The target was an L,D-TPase catalytic domain-containing protein from unclassified Elusimicrobiota, with the sequence: MITDPGRIQNAAVHITVDLTSQRLRVRSAELTGEFKISSGLLPGHGTPGSGKCFAPDAMEPMHYSSLYNNAPMANTIFFNGNIAVHATGAEALLGRPASHGCIRLSKADSKTVYDLVRANGKNNAVICVEGITPGKPAK

The starting binder was a nanobody, numbered sequentially along its chain: QVQLVESGGGLVQPGGSLRLSCAASRSLSDFWNMGWYRQAPGKERESVASHFPLDVTYYADSVKGRFTISRDNAKNTVYLQMNSLKPEDTAVYYCTTELKGSEELSWGQGTQVTVSS

The predicted pose of the binder on its target:
Amino acid sequence: MITDPGRIQNAAVHITVDLTSQRLRVRSAELTGEFKISSGLLPGHGTPGSGKCFAPDAMEPMHYSSLYNNAPMANTIFFNGNIAVHATGAEALLGRPASHGCIRLSKADSKTVYDLVRANGKNNAVICVEGITPGKPAK
Amino acid sequence: QVQLVESGGGLVQPGGSLRLSCAASRSLSDFWNMGWYRQAPGKERESVASHFPLDVTYYADSVKGRFTISRDNAKNTVYLQMNSLKPEDTAVYYCTTELKGSEELSWGQGTQVTVSS
């Protein structure tokens, strides 16, 4: 978690995960963009960290899920423990919560974001989470 | 792999009802989510209804209160009950599933629903 306002303000790549709108916004010298996402599904899987900013941790151009037939997760950027931004093949679900907690992007958008962070260096990017996950709690 | 076979489509008058079925080739407990999508001629494919664990459901605004997604675990079958059908519900309807952890949707072949007088 980043608490220094200067580190946040001066990042070369500024990524905002908006849980309310289910959008990821990017601001940098190279591009400004907004992309559909799916964040974690309520109840029980909601994406944590709203109101906080994070530095990218591990970046993996391809991550394989050991839990489910070694399924591929392209362009993975971990930023809050096990929570990452990554590509999904379930692109038809984008625009609403649908994950176990990670931030899903389309394959094309995940590559755009991954390449941008890689090119600028992960220590020059910030990922800030905001908003409230839409949906209903479990009974 | 997952095979999905839809059935129950057909021609119906406005105000009528249909129930779509989607038989899956494996246990429904293997899926993170199941859903129904539709595509009308000349339009983009759109989400109609989705079902997630703990009976969490999502519906497109255009179908809320008229359509209900449900499941029968014993039959490995997902249903879409469609009531108060309108001409704008005319489309090919596709069943979808996502195996837990796969990050991919599997799609059925589709079943035609036509609502006209």

All structures and binding outcomes described here were predicted by computer, and none was measured.

The first design placed leucine at the binder's Asn33, which grazed target Leu93, and arginine at Glu103, which formed a salt bridge with target Arg104 and hydrogen bonds with Thr88, Gly89 and Ala90. When both mutations were applied, predicted binding fell sharply, and the starting nanobody remained the baseline. The variant could not be placed reliably on the target, possibly because the new arginine was repelled by Arg104.

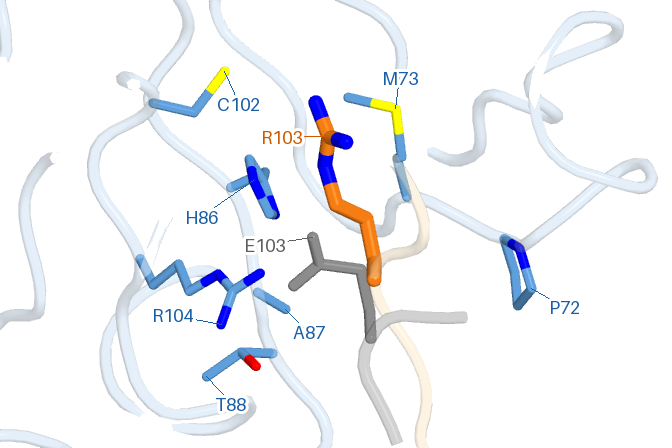
Arginine (orange) in place of the binder's Glu103 (gray), with target residues including His86, Thr88 and Arg104 in blue. The close-ups each come from a single predicted structure, whose polar contacts are dashed; only those that persist from model to model count as bonds in the text.

The second design had isoleucine in place of Val56, which rested against target Leu41, and tryptophan in place of Lys100, which had no stable contact. The pair was predicted to impair binding and was dropped. No dependable complex emerged, and the original contacts did not explain the loss.

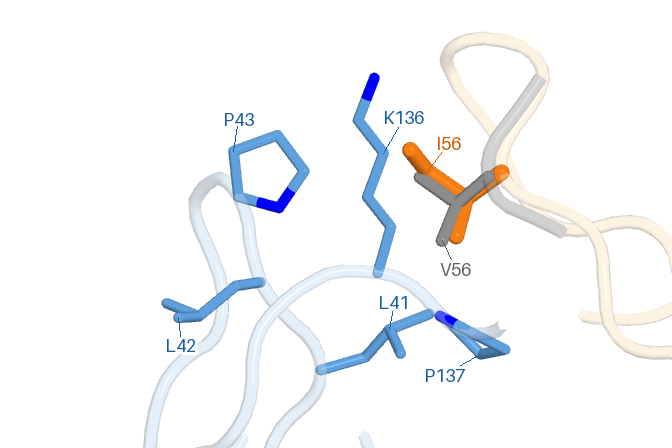
Isoleucine in place of Val56, near target Leu41, Leu42 and Pro43.

Serine next replaced Asn33, at the edge of target Leu93, and tyrosine replaced Phe52, which lay against target Leu41 and Ala98. These mutations rendered the modelled binder far less potent, so the baseline stood. The binding geometry was uncertain, but a hydroxyl may have been hard to accommodate on that nonpolar patch.

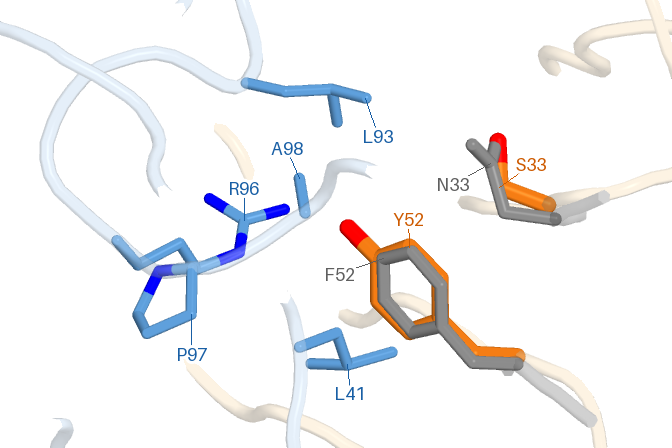
Tyrosine in place of Phe52 and serine in place of Asn33, with target Leu41, Leu93 and Ala98.

The fourth design carried aspartate in place of Ser50, a hydrogen-bond partner of target Arg96, and isoleucine in place of Tyr58, which contacted target Leu41 and Arg96. With both applied, predicted binding stayed about flat, and neither was kept. Asp50 formed a salt bridge with Arg96, Ile58 met target Pro137, and the binder's Val56 reached target Lys136. These gains may have offset the loss of the tyrosine's contacts.

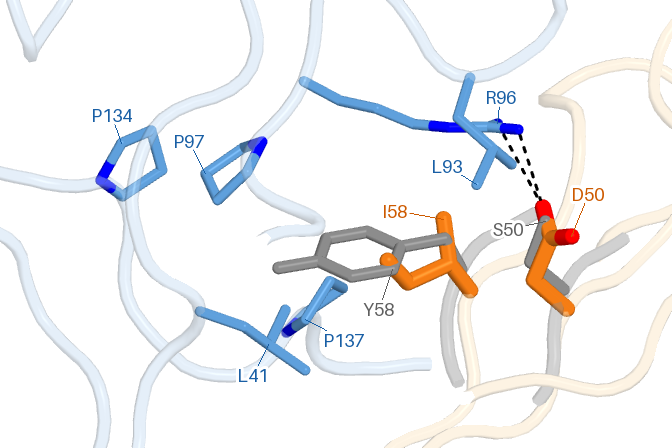
Isoleucine in place of Tyr58 and aspartate in place of Ser50, with target Leu41, Arg96 and Pro137.

Aspartate was then tried in place of Phe52, the ring on target Leu41 and Ala98, with phenylalanine in place of Gly101, which brushed target Tyr68 and Ala71. The combination severely impaired computed binding and was discarded. No trustworthy structure resulted; either a charge on a hydrophobic patch or added bulk in the CDR3 loop could have been responsible.

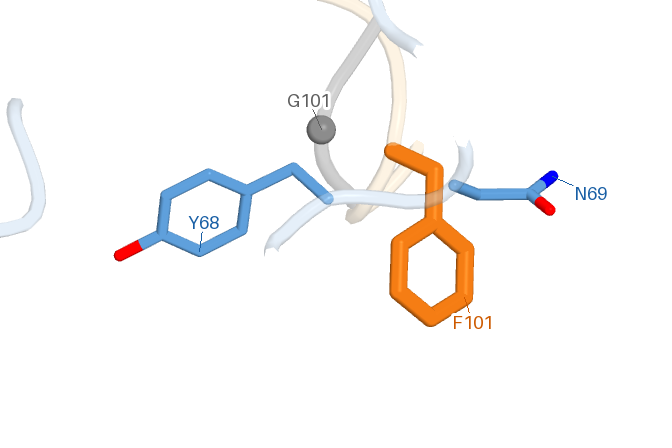
Phenylalanine in place of Gly101, beside target Tyr68 and Asn69.

The sixth design altered CDR2, with glycine in place of Asp55, which had no lasting contact, and threonine in place of Val56, which touched target Leu41. This rendered the binder more potent in the prediction, and the design became the baseline. Thr56 kept the Leu41 contact and hydrogen-bonded to the backbone of target Leu42. The binder's Leu54 now met target Pro43, its Tyr58 bonded to the backbone of target Pro97, and its Glu103 settled against target Thr88, while its Tyr37, Ser47 and Ser50 lost their hydrogen bonds to the target. Threonine offers valine's shape with a hydroxyl, and glycine, still out of contact, may have let the loop adjust, but their contributions were not separated.

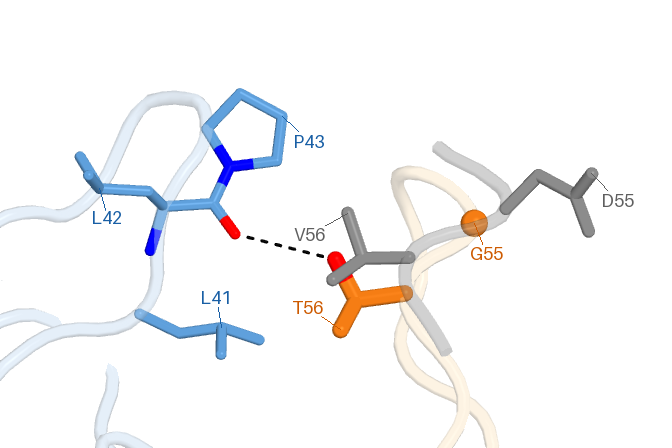
Threonine in place of Val56 and glycine in place of Asp55, with target Leu41, Leu42 and Pro43.

On this baseline, tyrosine replaced Lys100, which skimmed target Tyr68, and arginine replaced Glu103, which engaged target His86, Thr88, Gly89 and Arg104. When the two were introduced, predicted binding dropped steeply, and neither was retained. The variant had no convincing placement, and a positive charge near Arg104 was again a plausible cause.

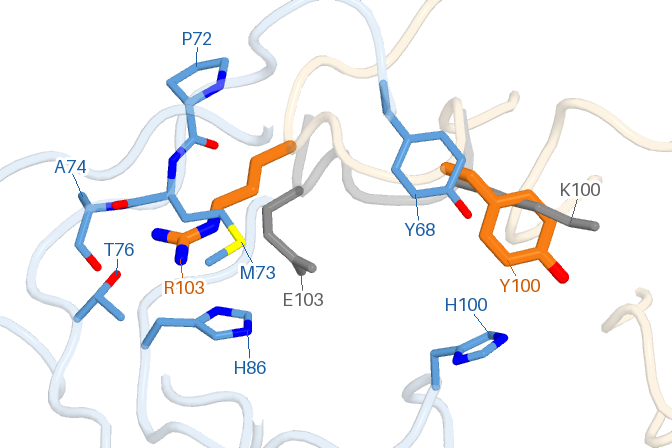
Arginine in place of Glu103 and tyrosine in place of Lys100, overlaid on the baseline pose near target Tyr68, Met73 and His86.

The eighth design paired glycine in place of Leu54, which leaned on target Pro43, with arginine in place of Glu103, the partner of target Arg104. The mutations were predicted to impair binding greatly and were set aside. No reliable complex was obtained. Suspicion fell on the arginine, now common to three poor designs, although it had not been tested alone.

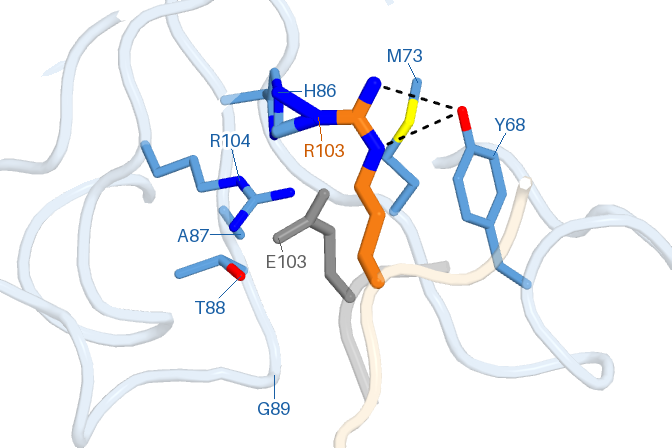
Arginine in place of Glu103, among target Met73, His86, Thr88 and Arg104.

Histidine was next put in place of Glu103, beside target His86 and Arg104, and asparagine in place of Phe52, over target Leu41 and Ala98. Together they rendered the modelled binder much less potent, leaving the baseline unchanged. Its orientation was unresolved, but asparagine probably covered the nonpolar patch poorly, and the histidine ring may have fitted its site badly.

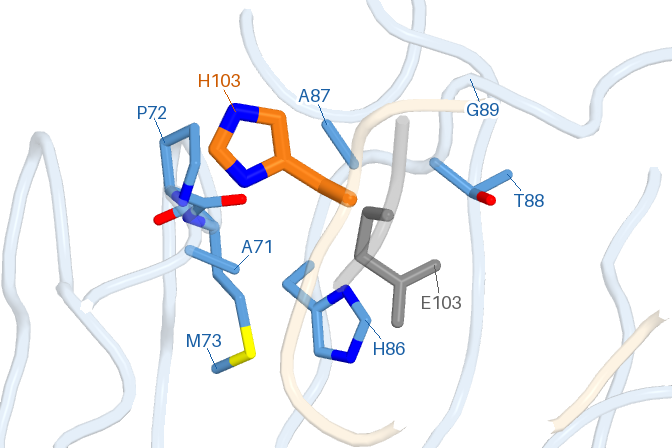
Histidine in place of Glu103, overlaid on the baseline pose near target Met73, His86 and Thr88.

The tenth design had isoleucine in place of Tyr58, which contacted target Leu41, Arg96 and the Pro97 backbone, and proline in place of Leu105, which sat against target Ala90. With these applied, computed binding went far down, and both were rejected. There was no credible structure to inspect. Isoleucine had been tolerated alongside Asp50, so proline may have distorted CDR3, although Tyr58 now also had a hydrogen bond to lose.

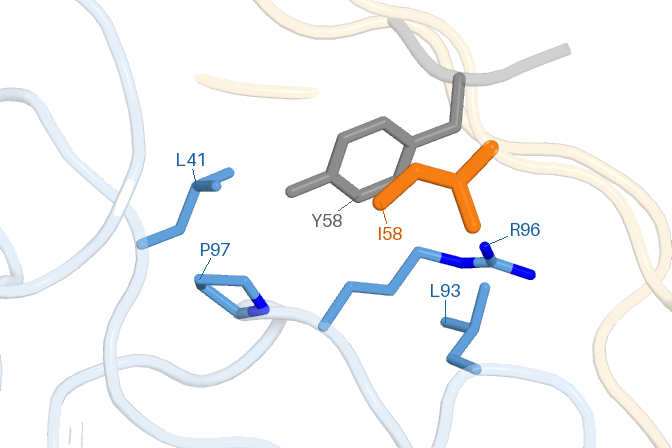
Isoleucine in place of Tyr58, with target Leu41, Arg96 and Pro97.

Leucine in place of Asn33 was then combined with tyrosine in place of Lys100, where the old residues had only grazed target Leu93 and Tyr68, respectively. The pair was predicted to improve binding and entered the baseline. Leu33 nestled against Leu93, while Tyr100 lay against target Tyr68 and His100 and made a backbone hydrogen bond to Tyr68. The binder's Glu103 lost its hydrogen bond to target Thr88. Fuller nonpolar and aromatic contact probably explained the gain. Both mutations had earlier fared badly alongside Arg103, which further implicated that arginine.

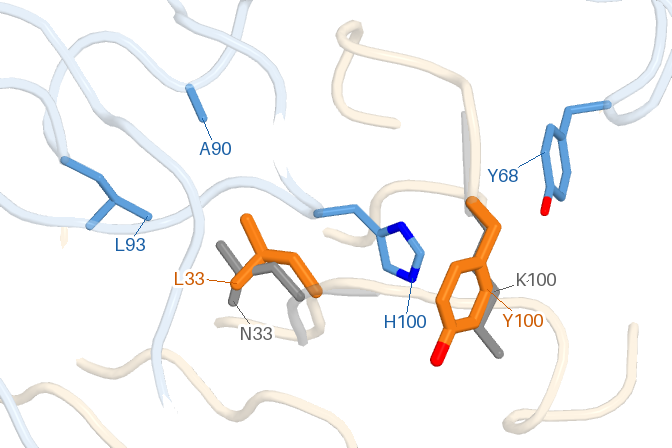
Tyrosine in place of Lys100 and leucine in place of Asn33, with target Tyr68, Leu93 and His100.

The twelfth design put tyrosine in place of Leu99, which contacted target Tyr68, and leucine in place of Tyr100, which contacted target Tyr68 and His100. The exchange rendered the binder neither more nor less potent in the prediction and was not adopted. Tyr99 only brushed target Asn69, and Leu100 kept just the His100 contact, suggesting that close contact with Tyr68 was dispensable here.

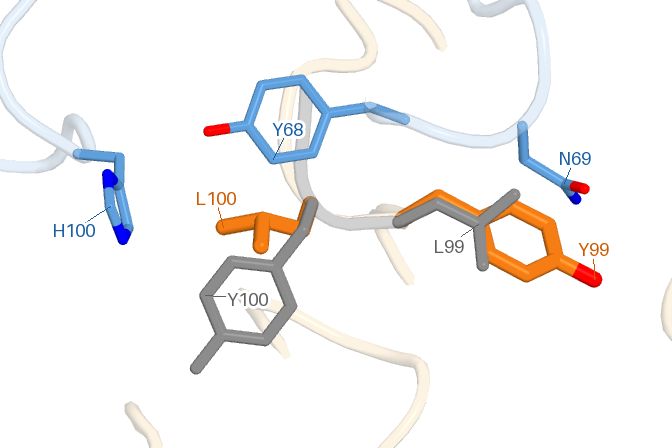
Leucine in place of Tyr100 and tyrosine in place of Leu99, with target Tyr68, Asn69 and His100.

Valine next replaced Met34, which had no consistent target contact, and alanine replaced Glu103, which touched target Met73, His86, Thr88 and Gly89 and paired with Arg104. When both were applied, predicted binding went up, and this design became the baseline. Ala103 kept the Met73 contact and the backbone hydrogen bond to Gly89, while Val34 stayed out of the interface. The salt bridge was thus not essential. Alanine may have avoided the cost of burying a charge, though valine could have helped from within the nanobody.

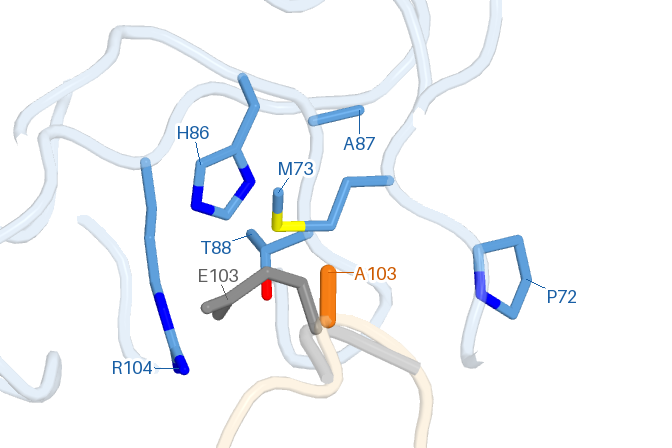
Alanine in place of Glu103, among target Met73, His86, Thr88 and Arg104.

The fourteenth design carried threonine in place of Trp32, which spanned target Leu41, His45, Ala98, Ser99 and His100 and hydrogen-bonded to the Ala98 backbone. It also had histidine in place of Tyr100, the neighbour of target Tyr68 and His100. These mutations heavily impaired computed binding and were abandoned. The complex could not be modelled with confidence, but threonine was probably too small to cover the surface that tryptophan had occupied.

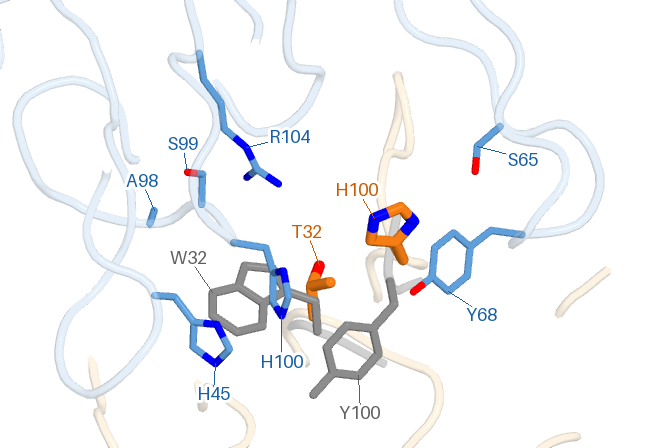
Threonine in place of Trp32 and histidine in place of Tyr100, overlaid on the baseline pose near target His45, Tyr68 and Ala98.

Glutamate was then introduced in place of Phe52, on target Leu41 and Ala98, with isoleucine in place of Leu54, on target Pro43. This rendered the modelled binder far less potent, and the baseline held. No clear binding mode emerged. As with tyrosine, aspartate and asparagine, a more polar residue at position 52 seemed ill suited, although each had come with a second mutation.

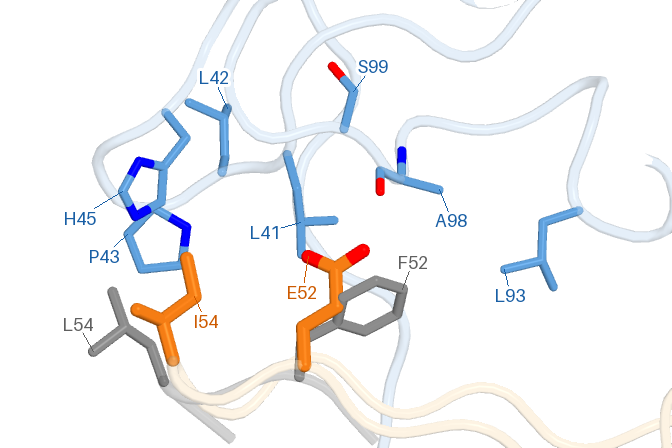
Glutamate in place of Phe52 and isoleucine in place of Leu54, overlaid on the baseline pose near target Leu41, Pro43 and Ala98.

The sixteenth design had arginine in place of Tyr58, which lay along target Arg96, Pro97 and Pro137, and lysine in place of Gly101, which lightly touched target Ser65, Tyr68, Ala71 and Met73. With both applied, predicted binding fell sharply, and neither was kept. Arg58 preserved the hydrogen bond to the Pro97 backbone but brought its charge close to Arg96. Lys101 contacted Tyr68 and made a backbone hydrogen bond to target His100. Repulsion between the arginines and reduced packing against the prolines probably outweighed these additions.

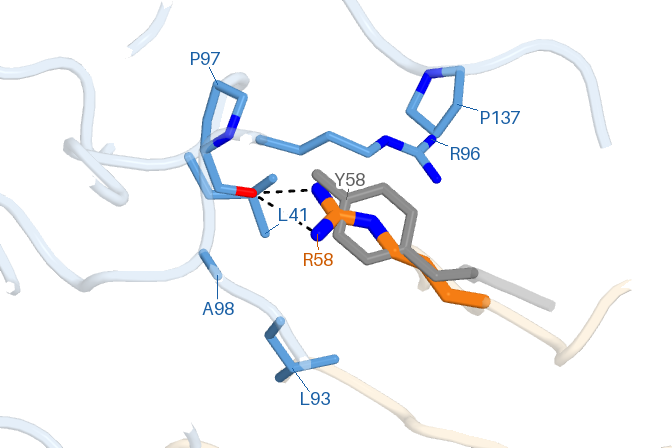
Arginine in place of Tyr58, with target Arg96, Pro97 and Pro137.

The best design overall was the thirteenth, which carried Leu33, Val34, Gly55, Thr56, Tyr100 and Ala103. It was predicted to bind far better than the starting nanobody, although its interface was modelled with only moderate confidence. Its sequence was: QVQLVESGGGLVQPGGSLRLSCAASRSLSDFWLVGWYRQAPGKERESVASHFPLGTTYYADSVKGRFTISRDNAKNTVYLQMNSLKPEDTAVYYCTTELYGSAELSWGQGTQVTVSS

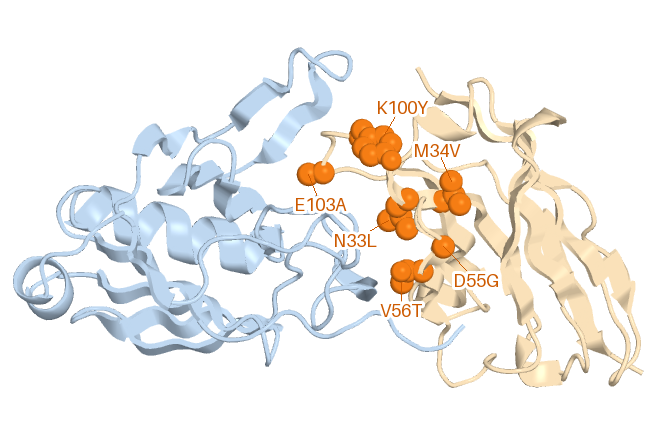
The final complex, with the target in pale blue, the binder in pale orange and the mutated side chains as orange spheres.

Taken together, the predictions favored a binder that kept three aromatic side chains: Trp32 across target Leu41, His45 and Ala98 to His100, Phe52 on target Leu41 and Ala98, and Tyr58 along target Arg96 and Pro97. Around these, they favored leucine at 33 against target Leu93, glycine and threonine at 55 and 56 near target Leu41, and tyrosine or leucine at 100 against target His100. At 103, a small residue that preserved the backbone bond to target Gly89 sufficed. The binder's Glu98 and Glu104 retained salt bridges to target Arg104 and Lys107, respectively, but were never varied.

The predictions disfavored arginine or histidine at binder position 103, polar or charged residues at 52, a positive charge at 58, a small residue at 32, bulky residues at 101 and proline at 105. Because every design changed two positions at once, each of these preferences remained an inference from paired mutations.